Student: Which surface of this bacterial HEPN domain-containing protein does the 64-residue minibinder cover?

The target sequence is MRGNSQSAAIAREWIIKAENDLKNATHTLKMSRGCPTDTVCFHAQQCVEKYLKAFLVVRRIDFPKTHDIERLVSLLPENIWLRLSITEQRLLTTYAAVTRYPGEYDPIPLDEARLSVRLARRVRKEIRDILPKEILSPRRKY

The starting binder is MKKISESDLEEMLKDPRFLEAVKEGEKVKNPEELEKLVKKLKKSGILTEFQLRIFKRVFKYKFQ

Tutor: It covers two helical stretches and the loop between them. One stretch presents Thr87, Arg90, Leu91, Thr93 and Thr94, and the loop supplies Tyr105 to Pro109. The other stretch runs from acidic Asp111 and Glu112, past Leu115, to basic Arg118 and Arg122. The binder uses mainly its first and fourth helices. All structures and binding outcomes here are predictions from modeled interfaces, not measurements.

Student: What does the binder replacement Glu6→Phe do?

Tutor: It is inferior to the starting design by the score. Glu6, in the first helix, lies against target Arg114 and Arg118, while Phe reaches only Arg118. An acid probably suits this positive patch better than a hydrophobic ring.

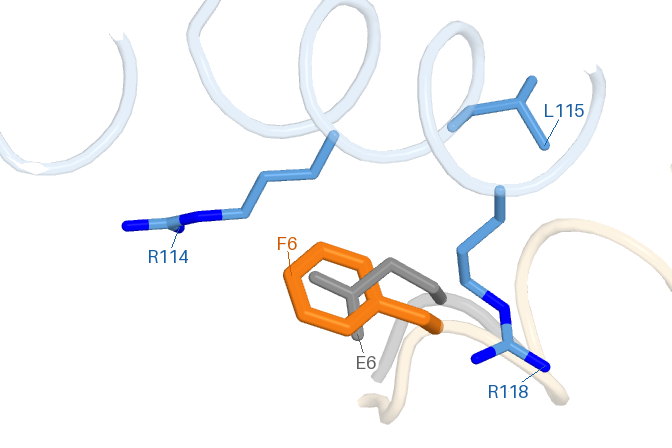
Binder Glu6→Phe near target Arg114, Leu115 and Arg118, with the old side chain gray, the new one orange and target residues blue. Throughout, dashed lines are the polar contacts of just the one model drawn; the description keeps to bonds found in a majority of the models.

Student: And Phe50→Tyr, in the fourth helix?

Tutor: By the score, that is inferior too. Phe50 rests on target Leu115, whereas Tyr touches Pro109 and hydrogen-bonds to Glu112. The binder shifts, and its Arg53 loses a salt bridge to target Asp111. The new hydrogen bond apparently does not repay that rearrangement.

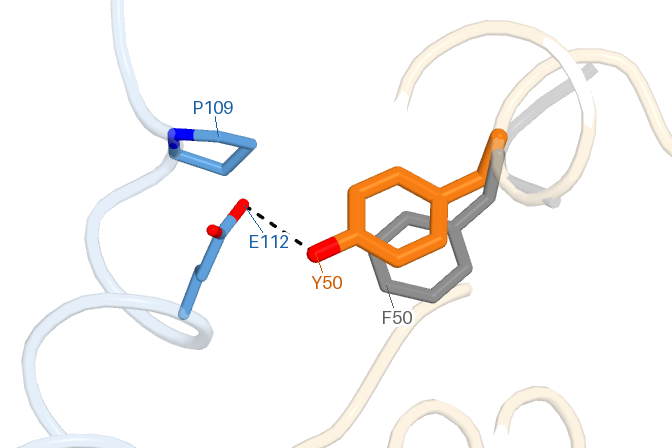
Phe50→Tyr near target Pro109 and Glu112, with the old binder laid onto the new pose.

Student: What about Glu10→Gln, Glu26→Tyr and Arg53→Tyr together?

Tutor: The combination is far inferior by the score, with no reliable placement on the target. All three original residues form salt bridges: Glu10 with target Arg118 and Arg122, Glu26 in the second helix with Arg90, and Arg53 with Asp111 and Glu112. Removing so many charge pairs could explain the result, though no single replacement can be blamed.

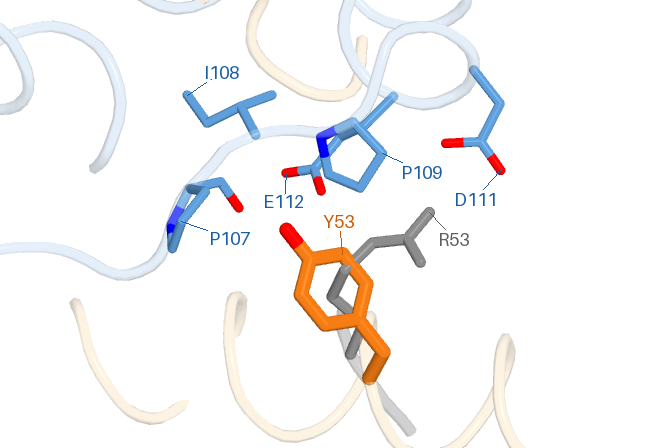
Arg53→Tyr laid onto the earlier pose, near target Pro109, Asp111 and Glu112.

Student: How do Leu9→Lys, Arg53→Ile and Val58→Met fare?

Tutor: They are far inferior by the score, and the binder's position is again uncertain. Leu9 normally meets target Asp111 and Leu115, and Val58 meets Arg90 and Leu91. Putting a charge beside Leu115, lengthening the side chain beside Leu91 and removing Arg53's bridges might each contribute.

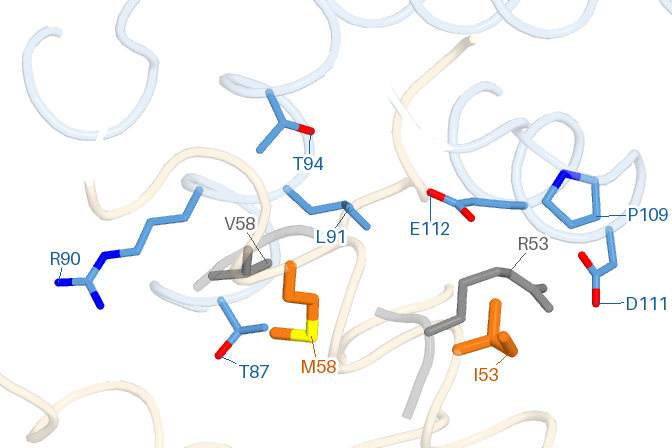
Arg53→Ile and Val58→Met laid onto the earlier pose, near target Arg90, Leu91, Asp111 and Glu112.

Student: Suppose the trial combines Glu10→Met, Val22→Thr and Arg57→Gln.

Tutor: The score marks it inferior. Met10 spreads over target Leu115, Arg118, Leu119 and Arg122, but cannot form salt bridges. Binder position 22 only grazes target Thr87 either way. Arg57, in the fourth helix, pairs with target Glu112 and hydrogen-bonds to the backbone of Asp106 and Pro107; Gln gives these up and bonds to Thr94. Together, the new contacts seem a poor exchange for the charged ones.

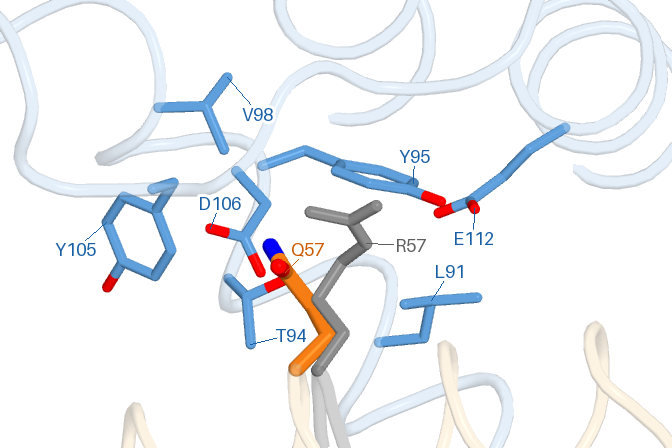
Arg57→Gln among target Leu91, Thr94, Tyr105, Asp106 and Glu112.

Student: What happens with Lys3→Phe, Glu10→Lys and Glu26→Arg?

Tutor: This variant is far inferior by the score and has no dependable docked arrangement. Lys3, in a binder loop, has no lasting target contact to lose. The other two replacements put positive charges where acids face target arginines, so repulsion is a plausible cause.

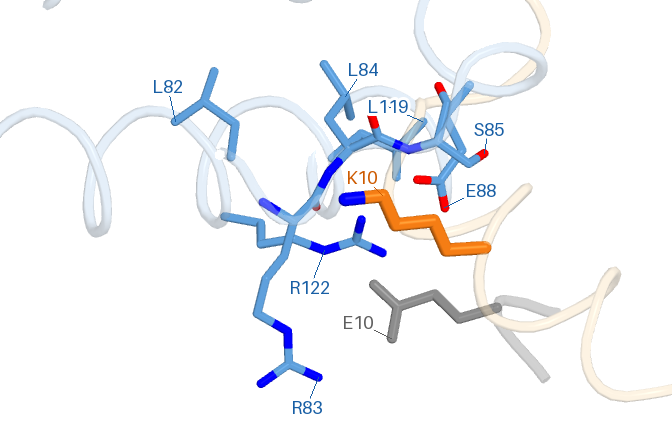
Glu10→Lys laid onto the earlier pose, near target Arg83, Glu88 and Arg122.

Student: And Lys60→Arg with Tyr61→Phe, in the fourth helix?

Tutor: That pair is superior by the score and becomes the best design so far. Phe61 lies on target Thr93 and Thr94, as Tyr did. Arg60 drops Lys60's salt bridge to target Asp106, and binder Gln64 leaves target Tyr105. These contacts do not explain the gain, and neither replacement can take the credit alone.

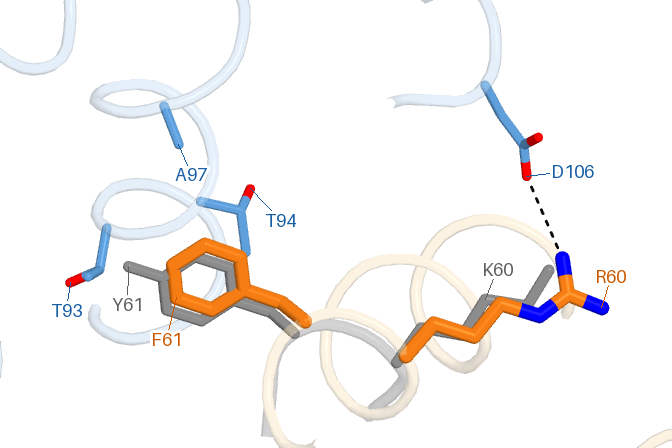
Lys60→Arg and Tyr61→Phe near target Thr93, Thr94, Ala97 and Asp106.

Student: Building on that, what does Ile46→Val do?

Tutor: The two designs are level by the score, so Ile46 stays. Neither side chain at this loop position holds a target contact. Elsewhere, binder Lys14 comes near the similarly charged target Arg83, with no evident cost.

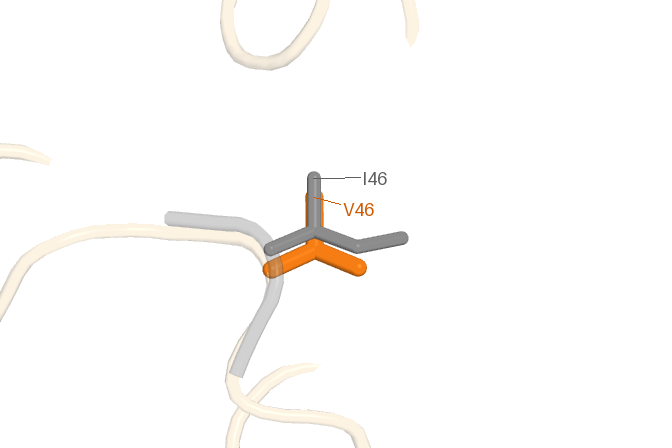
Ile46→Val, with no target residue close enough to be drawn.

Student: How about Lys14→Tyr, in the first helix?

Tutor: By the score it is superior, and it joins the best design so far. Lys14 has no stable contact, but Tyr settles against target Arg83, Ser85 and Glu88, hydrogen-bonding to Glu88 and the Ser85 backbone. A ring with a hydroxyl offers both packing and polar bonding, which likely explains the gain.

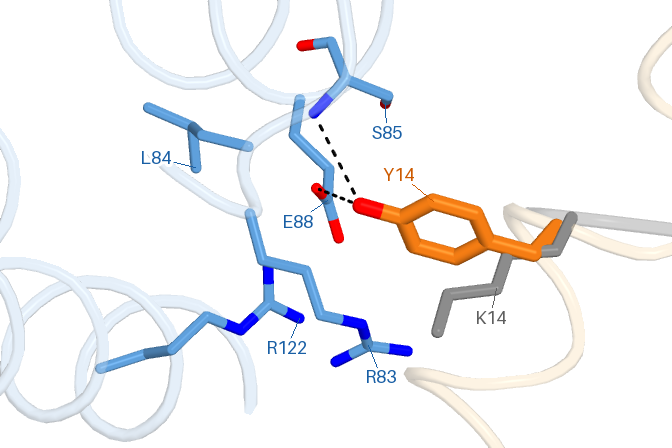
Lys14→Tyr beside target Arg83, Ser85 and Glu88.

Student: What comes of Ser7→Glu, in the same helix?

Tutor: The score is essentially unchanged, and Ser7 stays. Ser just brushes target Arg118. The longer Glu lies against it without forming a salt bridge, and the added contact brings no clear benefit.

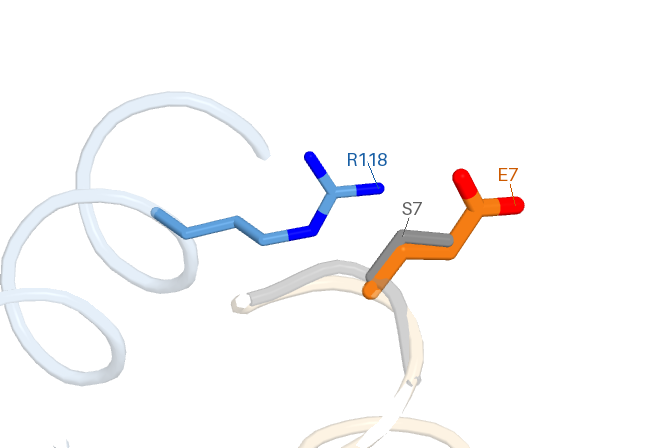
Ser7→Glu beside target Arg118.

Student: And Ile4→Tyr, Glu6→Asp and Ser7→Glu as a group?

Tutor: This trial is superior by the score, and all three enter the best design so far. Ile4, in a loop, makes no regular contact, while Tyr4 gains a backbone hydrogen bond to target Arg114. Asp6 keeps the Arg114 salt bridge that Glu6 has by this stage and also touches Arg118. Glu7 now bridges to Arg118. The segment may fit the arginines better as a whole, since Glu7 alone made no difference.

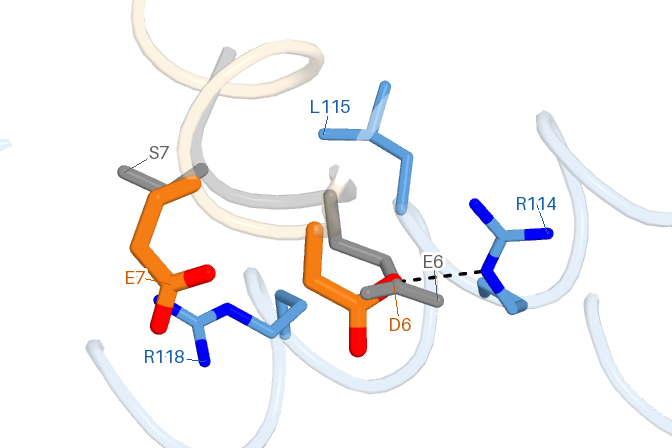
Glu6→Asp and Ser7→Glu near target Arg114, Leu115 and Arg118.

Student: What does Glu10→Tyr do by itself?

Tutor: It proves inferior by the score, so Glu10 remains. Tyr hydrogen-bonds to target Arg83 and Arg122 and rests on Leu115, Arg118 and Arg122, but both salt bridges go. Binder Tyr4 also loses its hydrogen bond. This suggests that negative charge matters here, in line with the earlier combinations containing Gln, Met or Lys.

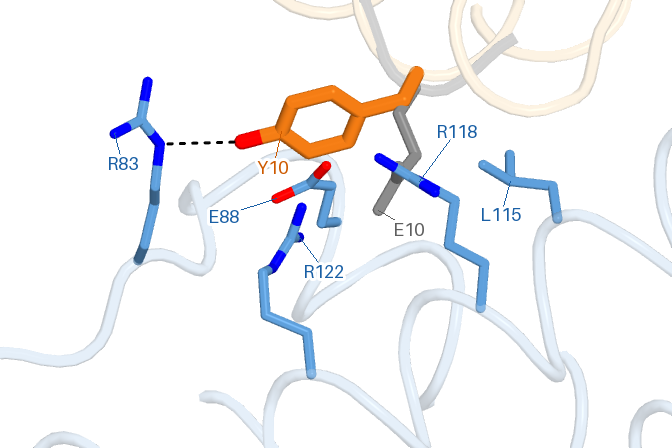
Glu10→Tyr among target Arg83, Leu115, Arg118 and Arg122.

Student: And Phe50→Lys?

Tutor: The result is inferior by the score. Phe50 now covers target Asp111, Glu112 and Leu115; Lys trades that for a salt bridge to Asp111, and binder Glu7 loses its bridge to target Arg118. Since Tyr also fared worse, this spot seems to prefer a nonpolar ring despite the nearby acids.

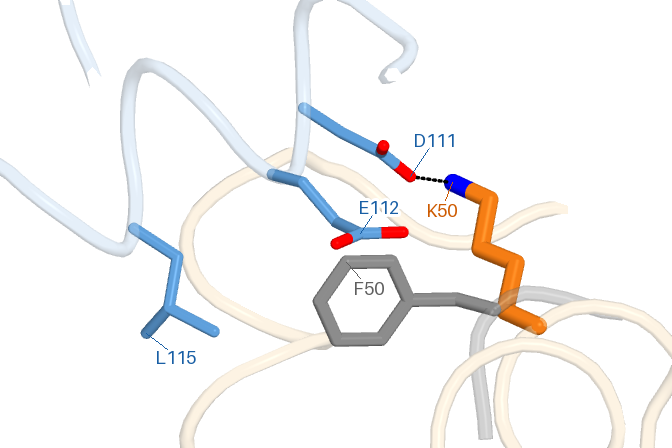
Phe50→Lys near target Asp111, Glu112 and Leu115.

Student: What about Phe61→Leu?

Tutor: Leu is inferior to Phe by the score. In the best design so far, Phe61 spans target Thr93, Thr94 and Ala97. Leu keeps the threonines but misses Ala97, so the ring's broader reach probably helps.

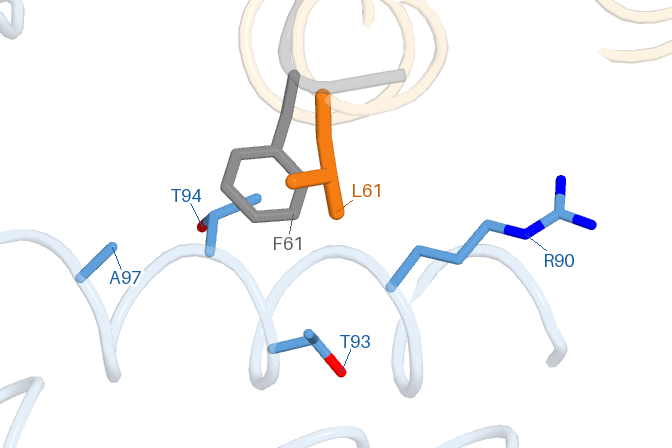
Phe61→Leu near target Thr93, Thr94 and Ala97.

Student: How does Arg53→Lys compare?

Tutor: It roughly ties by the score, and Arg53 is kept. Arg lies on target Pro109 and bridges to Asp111 and Glu112, whereas Lys only skims Pro109. Those bridges appear dispensable when the positive charge remains, which cautions against blaming them for the earlier large drops.

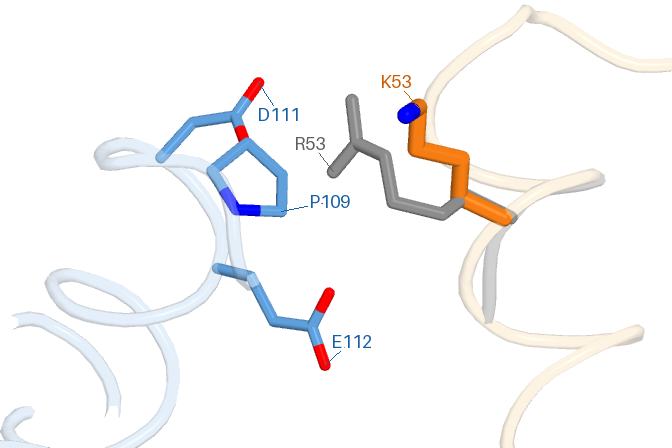
Arg53→Lys near target Pro109, Asp111 and Glu112.

Student: What follows from Val22→Ile with Arg57→Leu?

Tutor: By the score, the pair is far inferior. Ile22, like Val, hardly reaches target Thr87. Leu57 keeps contact with target Leu91 but loses Thr94, the Glu112 salt bridge and the hydrogen bonds to the Asp106 and Pro107 backbone. Losing that network is the likelier cause, although an effect of Ile22 cannot be excluded.

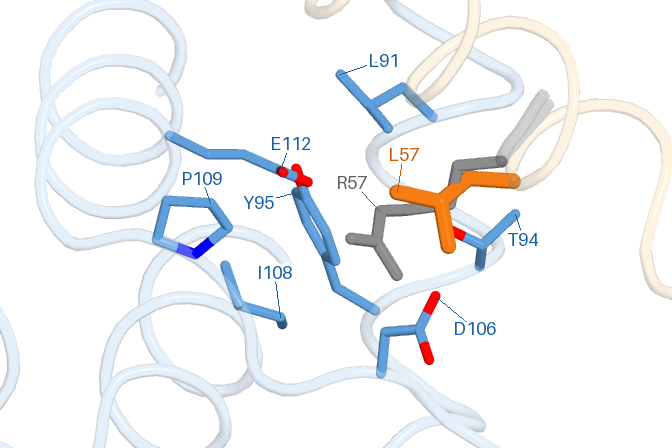
Arg57→Leu among target Leu91, Thr94, Asp106 and Glu112.

Student: And Glu7→Arg?

Tutor: The score shows little difference, so Glu7 stays. Its salt bridge to target Arg118 gives way to two positive charges close together. The contacts do not explain this tolerance, but it agrees with Ser7→Glu doing little alone.

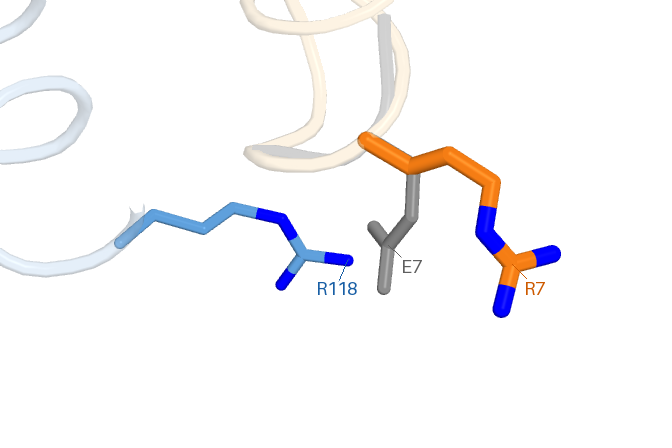
Glu7→Arg beside target Arg118.

Student: Which design is best overall?

Tutor: The one carrying Ile4→Tyr, Glu6→Asp, Ser7→Glu, Lys14→Tyr, Lys60→Arg and Tyr61→Phe. It is far superior to the start by the score, with a confidently predicted interface.

Its sequence is MKKYSDEDLEEMLYDPRFLEAVKEGEKVKNPEELEKLVKKLKKSGILTEFQLRIFKRVFRFKFQ

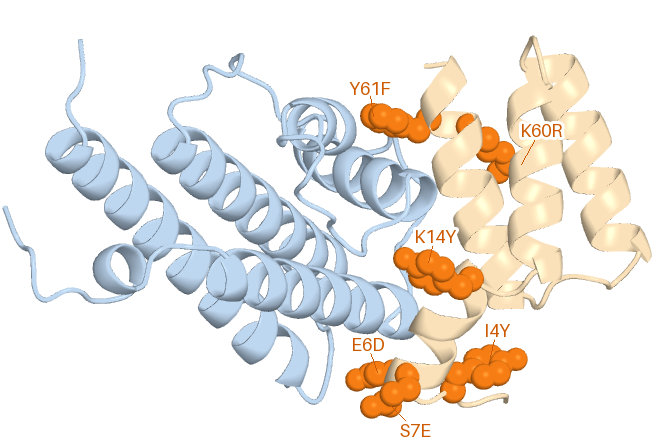
The final complex, with the target pale blue, the binder pale orange and side chains that differ from the start as orange spheres.

Student: So what does this target want from a binder?

Tutor: The predictions favor acids at binder positions 6 and 10, facing target Arg114, Arg118 and Arg122, and Tyr14 bonding to target Ser85 and Glu88. In the fourth helix, they favor Phe50 over target Leu115 and Phe61 across Thr93, Thr94 and Ala97. Binder Arg57 appears important for linking target Glu112 with the neighboring loop, though it was only replaced in combinations. Binder Ile54 and Val58 supply nonpolar contact with target Leu91 and Glu26 pairs with Arg90, but their individual value is untested. Binder positions 7 and 46 tolerate the alternatives tried, and 53 accepts Lys.

The predictions argue against aromatic rings in place of the acids at 6 and 10, polar groups at 50, Leu in place of the ring at 61, and combinations that remove Arg57 or strip or reverse several paired charges at once.